# A minibinder against the strand edge and hydrophobic pocket of a transposase

This site on an IS200/IS605 family transposase from the Terrabacteria group posed a mixed chemical problem. A strand offered backbone hydrogen bonds, while the adjoining helices and loops presented hydrophobic side chains interspersed with lysine and arginine. A binder had to cover the greasy surface while accommodating those charges.

Target sequence: MTNTKTTKHSKYNINYHIVFCPKYRHPIFKDKLESKLLSCFKKVCSNYGYELIEQEIMPDHAHLFISAPPTVAPVGIVRKLKSISANHIFKTFPNLKKAKFWGSD

Starting binder, 86 residues: MKIKFDKKLSKKLLKIADEVAKKFLGKNVEPISTTLRKLPDGDAIIHDREKKNGKLRVIEIIVIDPEDDEDSKLFPNYWAVIKELQ

The predicted pose of the binder on its target:
């Protein structure tokens, strides 16, 4: 017995629940946008070494269950989820850029 | 840099995040403090909770800088992070 049993010595990860509420009036969780959002979050997690354990998108909030190494700051996870997903979504649905500045109401 | 503290939005988000946190930490977790803090990559509102045997850092509401942030046209600036403890 040589090495196989020691391969379980993986680094400890920390589990996070990340929650955000969509902006009012134009939630990001409609139909095709929801589907694209789910795939975007999967890609971000895969690219940065996060494990996306589960995601749940409701009309009034999103909940991401993510495992990441202890050396990763939570603010870094959030920033990547937000910025990279927004870039992908705006490329797929460019009309969303036009509608985003409809005012405070 | 300015911190846009939206009490209405942060209250809504905190309520949802607190319900998620209770699911993982149990119902005997009581609030003790709310602190606004500067972090290296942004600002945070930290809601500490207490179990009978100690203080827990349970919910961190992260505020992403909204200035010149096109991403904020689509995603909110306030995100809640609950660290799964125990």
């Amino acid at each position: 017995m040589t090495n196989t049993k020691t391969t379980k010595h993986s680094k400890y990860n920390i589990n996070y629940h990340i929650v955000f509420c969509p902006k009012y009036r134009h939630p990001i969780f409609k139909d095709k946008l929801e589907s694209k959002l789910l795939s975007c979050f999967k890609k971000v997690c895969s690219n940065y070494g996060y494990e996306l354990i589960e995601q749940e998108i409701m009309p009034d909030h999103a909940h991401l269950f993510i495992s990441a190494p202890p050396t990763v700051a939570p603010v870094g996870i959030v920033r990547k989820l937000k910025s990279i997903s927004a870039n992908h979504i705006f490329k797929t649905f460019p009309n969303l850029k036009k509608a985003k500045f409809w005012g405070s109401d | 840099m300015k911190i846009k503290f939206d009490k209405k939005l942060s209250k809504k988000l905190l309520k949802i995040a607190d319900e998620v946190a209770k699911k993982f930490l149990g119902k005997n977790v009581e609030p003790i403090s709310t602190t606004l803090r500067k972090l290296p990559d942004g600002d945070a509102i930290i809601h500490d909770r207490e179990k009978k045997n100690g203080k827990l850092r349970v919910i961190e509401i992260i505020v992403i800088d909204p200035e010149d942030d096109e991403d904020s046209k689509l995603f909110p600036n306030y995100w809640a992070v609950i660290k799964e403890l125990q």

All structures and binding changes came from a model's predictions for each variant, not from measurements.

The binder's last strand initially paired with target Asn15, His17 and Val19. The preceding loop placed Leu74 and Phe75 among hydrophobic residues, and the first helix lay across the target's sheet. Each mutant was compared with the reference, the best design so far, and its mutations were kept only if it ranked higher. Residues belong to the binder unless marked as the target's.

## The pairing strand

Ala80Gln with Glu84Ser ranked far lower than the starting design. Ala80 had shared a backbone hydrogen bond with target Val19, and Glu84 had bonded to target Asn15. The mutant could not be placed reliably, so neither mutation could be singled out.

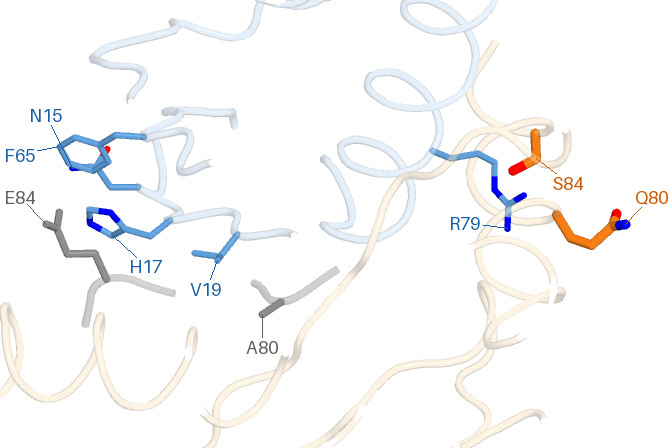
Ala80Gln and Glu84Ser overlaid on the earlier pose, with old side chains gray, new ones orange, and target residues, including Asn15, His17 and Val19, blue. Throughout, dashed lines are the polar contacts of just the one model drawn; a bond that most other predictions lack is treated as absent in the text.

## The long loop

Lys4Pro with Asp69Glu was predicted to boost binding and became the reference. Position 4 had no stable target contact before or after. Glu69 gave up the salt bridge Asp69 had made with target Lys82, and Lys12 left target Cys21, so the contacts did not explain the gain.

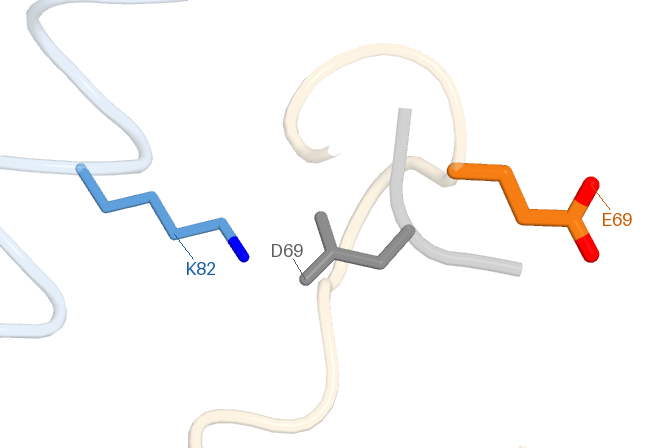
Asp69Glu beside target Lys82.

Lys73Pro and Lys83Arg brought a further predicted gain, and both were carried forward. Lys73 had hydrogen-bonded to the backbone of target Lys97; Pro73 instead made a backbone hydrogen bond with target Lys23 and rested against target Tyr24 and Trp102. Arg83 kept target Tyr16 but lost target Ile14. Proline restricts a loop and sits well against aromatic rings, which may have helped, although its effect was not isolated.

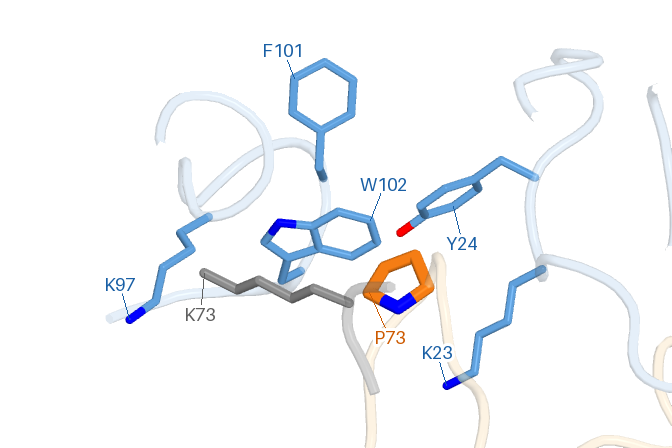
Lys73Pro with target Lys23, Tyr24, Lys97 and Trp102.

With Asp41Glu and Pro66Phe, the modelled interaction got weaker. Phe66 reached target Val75, Val78, Arg79 and Lys82, where proline had made no lasting contact. Glu41 touched target Val75 and Arg79 but lacked aspartate's salt bridge to that arginine. The added packing may not have repaid the lost charge pair.

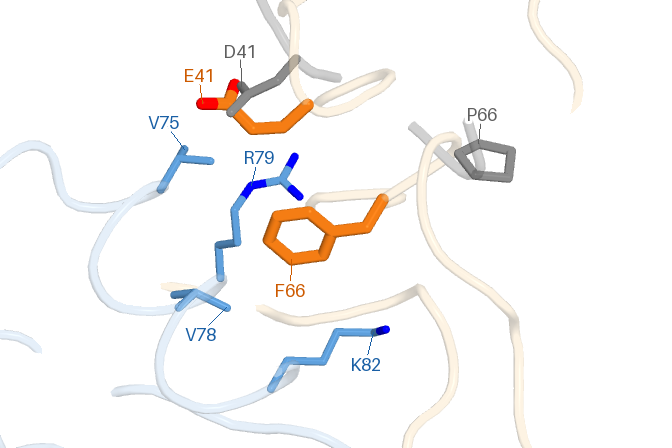
Asp41Glu and Pro66Phe near target Val75, Val78, Arg79 and Lys82.

## The sheet face and the neighbouring pocket

Phe24Ile with Ala80Glu produced a large predicted loss. Phe24 had lain against target His17 and His63, and the mutant had no dependable pose. Removing the ring or placing a charge on the pairing strand could each have been responsible.

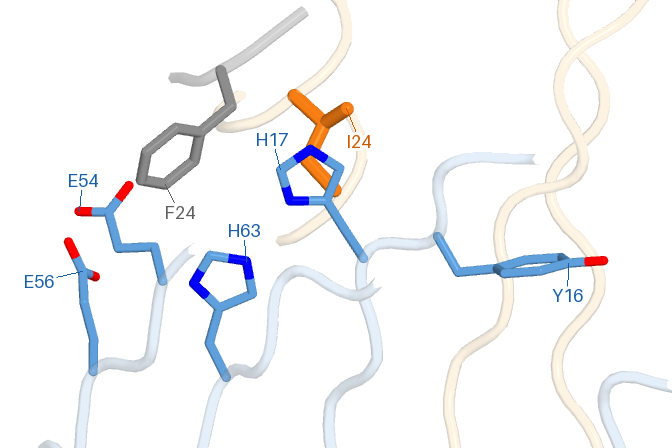
Phe24Ile overlaid on the earlier pose, near target His17, Glu56 and His63.

Combining Phe24Asp with Asp41Glu was predicted to diminish binding sharply. Again, the binder's placement was uncertain. Aspartate would bring negative charge near target Glu54 and Glu56, a plausible penalty, although the salt bridge from Asp41 to target Arg79 was also at stake.

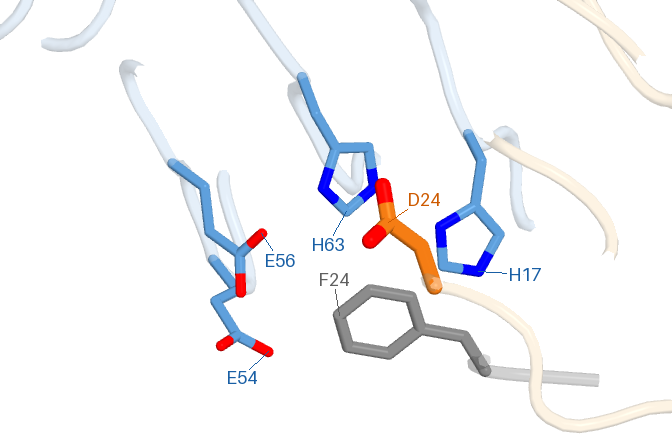
Phe24Asp superimposed on the earlier pose, with target His17, Glu54, Glu56 and His63.

The predicted effect of Pro73Tyr with Ala80Phe was strongly negative. Tyr73 exchanged proline's backbone bond and aromatic neighbours for contact with target Lys100. Phe80 kept its backbone bond to target Val19 and leaned on that residue, while Leu13 lost it, suggesting competition for space.

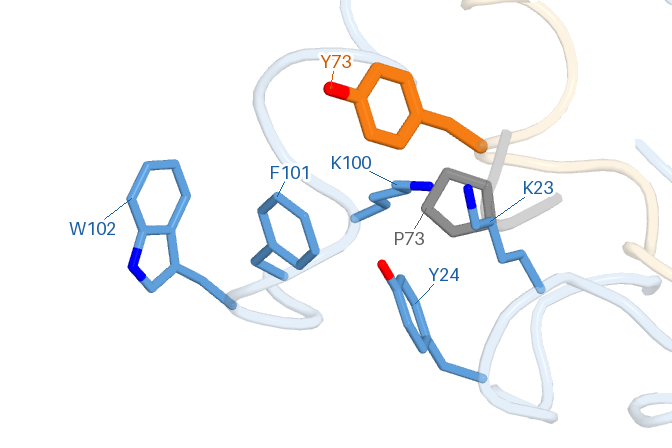
Pro73Tyr among target Lys23, Tyr24, Lys100 and Trp102.

Leu74Trp with Phe75Leu ranked far below the reference. The binder shifted, and Trp74 took over much of the pocket Phe75 had filled, including target Phe20, Leu37 and Ile89. Leu75 moved to target Cys21 and Lys23, while the first helix lost contacts. Refilling the pocket from a neighbouring position apparently could not replace the original arrangement.

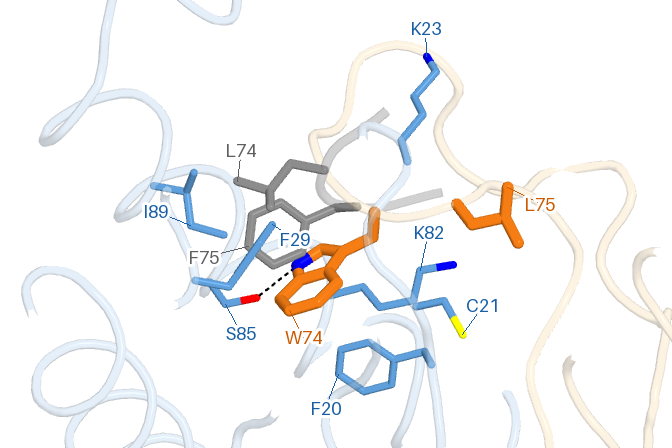
Leu74Trp and Phe75Leu with target Phe20, Cys21, Lys23, Ser85 and Ile89.

Paired with Gln86Asn, Phe24Asp gave a large predicted loss. Asp24 still touched target His17 but no longer target His63. Position 86 had no consistent contact in either form, making the exchange of a ring for a charge the likelier cause.

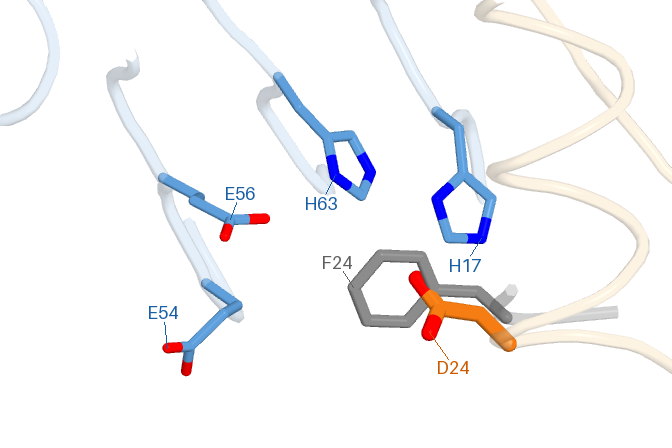
Phe24Asp beside target His17, Glu54, Glu56 and His63.

Glu70Asp and Ala80Ile made the modelled interaction much weaker. Position 70 lost its backbone hydrogen bond to target Lys82 and only grazed target Lys23. Ile80 stayed paired with target Val19, but the binder moved and Leu13 lost that valine, again consistent with crowding at position 80.

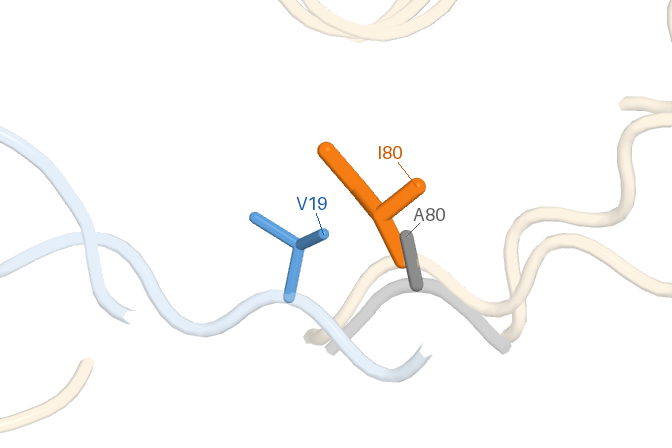
Ala80Ile next to target Val19.

## The first helix and the pairing strand

The mutant carrying Ile16Leu and Pro31Val ranked much lower. Leu16 retained target His61 but lost target Cys21, as did Lys12 and Leu13 when the binder repositioned. Position 31 stayed off the interface, although an effect on the binder's fold could not be excluded.

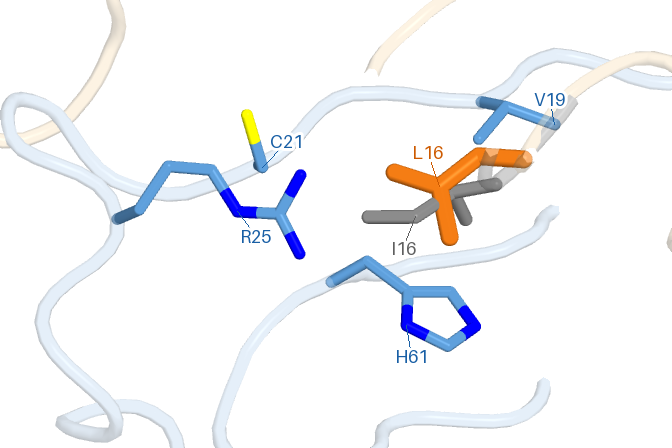
Ile16Leu with target Val19, Cys21, Arg25 and His61.

Lys12Leu with Val81Leu was predicted to diminish binding greatly. Position 12 switched from target Cys21 to target Arg25, while Leu81 kept valine's partners, target Tyr16 and Pro74. The pose changed, and Leu13 came away from target Phe20 and Cys21, suggesting a less well seated helix.

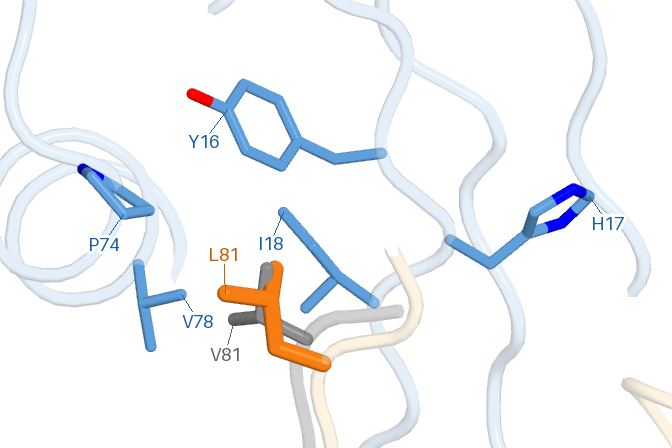
Val81Leu near target Tyr16, Ile18 and Pro74.

## The pocket and its rim

A large predicted loss followed Asp68Tyr with Phe75Tyr. Tyr68 lost the salt bridge to target Arg79. Tyr75 left the pocket and only brushed target Lys23 and Lys82, perhaps because a hydroxyl is costly to bury among hydrophobic side chains.

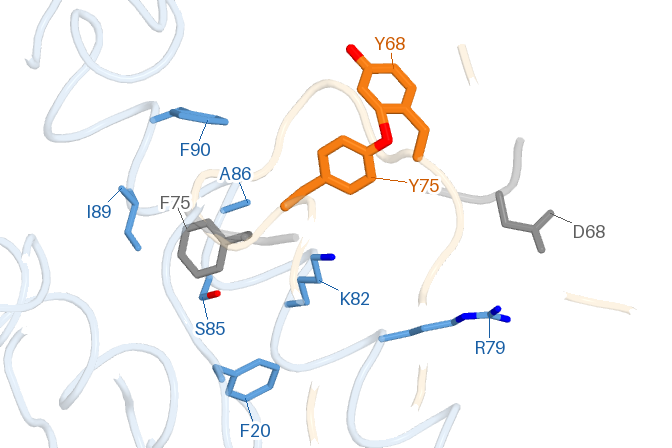
Asp68Tyr and Phe75Tyr with target Phe20, Arg79, Lys82 and Ile89.

For Glu69Asp with Leu74Arg, the predicted effect was strongly negative. Leu74 had nestled against target Ile28, Phe29, Phe90 and Trp102. In an altered pose, Arg74 kept only the tryptophan and hydrogen-bonded to target Ser104, while Asp69 lost target Ser83. A charged group probably suited leucine's greasy patch poorly.

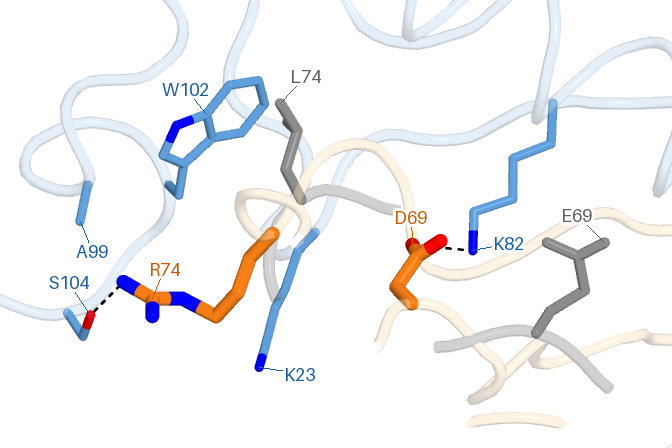
Leu74Arg and Glu69Asp near target Lys82, Trp102 and Ser104, with the old binder overlaid on the new pose.

Phe75Tyr with Trp79Gln ranked far lower. The binder moved, and Tyr75 again lay outside the pocket. Trp79 had spanned target Ile18, Phe20, Val78, Leu81 and Lys82, whereas the smaller, polar glutamine reached only the valine. Both mutations plausibly reduced hydrophobic burial.

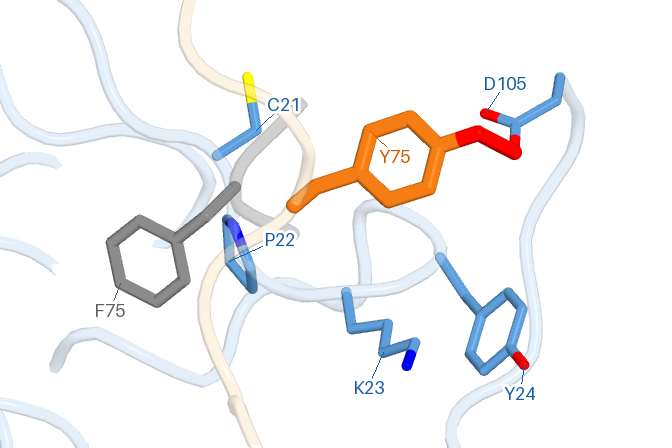
Phe75Tyr near target Cys21, Pro22 and Lys23, with the old binder superimposed on the new pose.

Glu69Trp and the reversion Arg83Lys left the modelled interaction much weaker. Position 69 moved from target Ser83 to target Arg79, Lys83 regained target Ile14, and first-helix contacts with target Cys21 and Lys23 were lost. Lysine had served in earlier references, which cast some suspicion on tryptophan, but the effects were not separated.

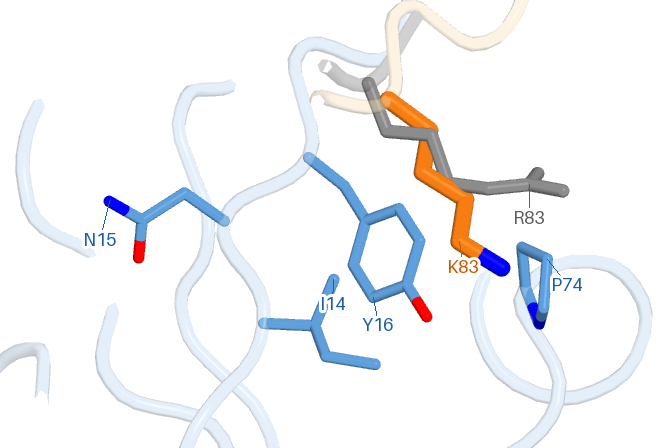
Arg83Lys alongside target Ile14 and Tyr16.

Ile62Leu with Phe75Leu was predicted to diminish binding substantially. Leu62 preserved contact with target Pro74 and Val75. Leu75 stayed beside target Phe20, Lys82 and Ala86 but no longer reached target Leu37, Ser85, Ile89 or Phe90, suggesting that it underfilled the pocket.

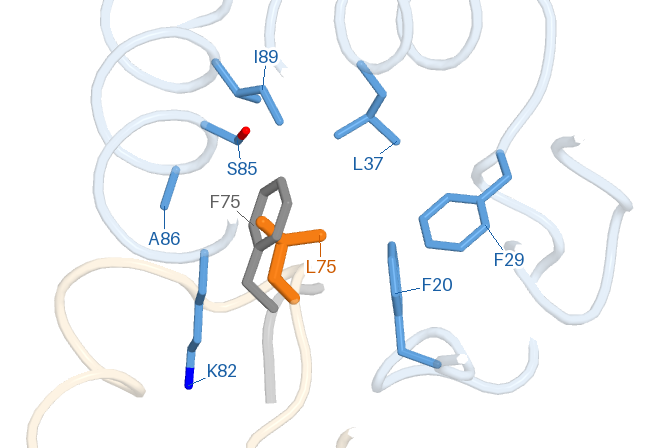
Phe75Leu among target Phe20, Leu37, Ala86 and Ile89.

## Where the helix and loop meet the target

Ile16Leu with Gly42Ala ranked far below the reference. Leu16 added target Val19 and Arg25 to its partners, yet Leu9 lost target Lys23, and Lys12 and Leu13 lost target Cys21. Position 42 remained without a stable contact. Leucine's different branching may have unsettled the helix in both mutants that carried it.

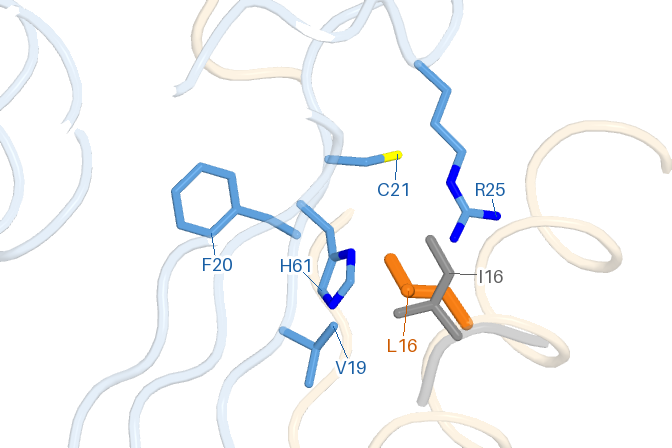
Ile16Leu beside target Val19, Phe20, Cys21, Arg25 and His61.

Phe75Tyr with Tyr78Thr gave a large predicted loss. This time Tyr75 stayed in the pocket and hydrogen-bonded to target Ser85, but lost target Leu37, Ile89 and Phe90. Thr78 gave up a faint contact with target Phe20. The new hydrogen bond apparently did not offset the altered packing.

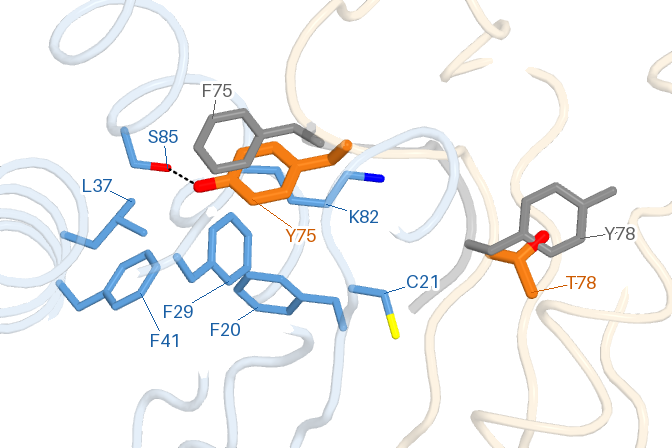
Phe75Tyr and Tyr78Thr with target Phe20, Phe29, Leu37 and Ser85.

## The whole interface

The best design combined Lys4Pro, Asp69Glu, Lys73Pro and Lys83Arg. It ranked far higher than the start, and its interface was predicted with confidence.

Final sequence: MKIPFDKKLSKKLLKIADEVAKKFLGKNVEPISTTLRKLPDGDAIIHDREKKNGKLRVIEIIVIDPEDEEDSPLFPNYWAVIRELQ

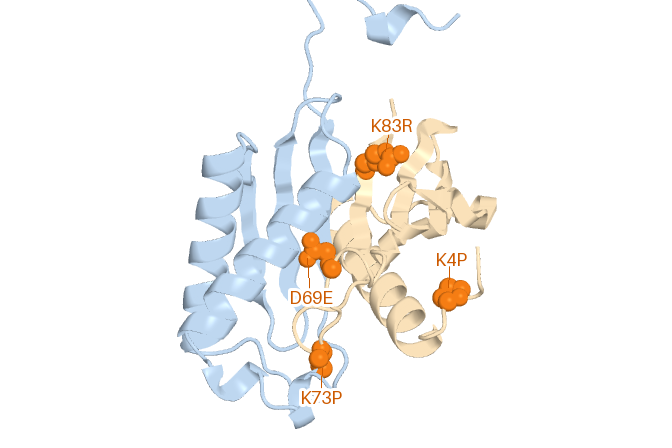
The final complex, with the target pale blue, the binder pale orange and side chains that differ from the start as orange spheres.

Because mutations came in pairs, the preferences at single positions remained inferences. The predictions favored a hydrophobic centre: phenylalanine at 75 filling the pocket, leucine at 74 on its rim, and tryptophan at 79 between the target's strand and helix. They also favored proline at 73 against target Tyr24 and Trp102, and a strand pairing with target His17 and Val19, with a small alanine at 80. The first helix fared best with isoleucine at 16 and an aromatic ring at 24, while aspartates at 41 and 68 complemented target Arg79.

The predictions argued against bulk at 80, charge at 24 or 74, a small polar residue at 79, and even the conservative leucine or tyrosine at 75. New local contacts generally did not pay when the first helix lost its hold around target Cys21 and Lys23.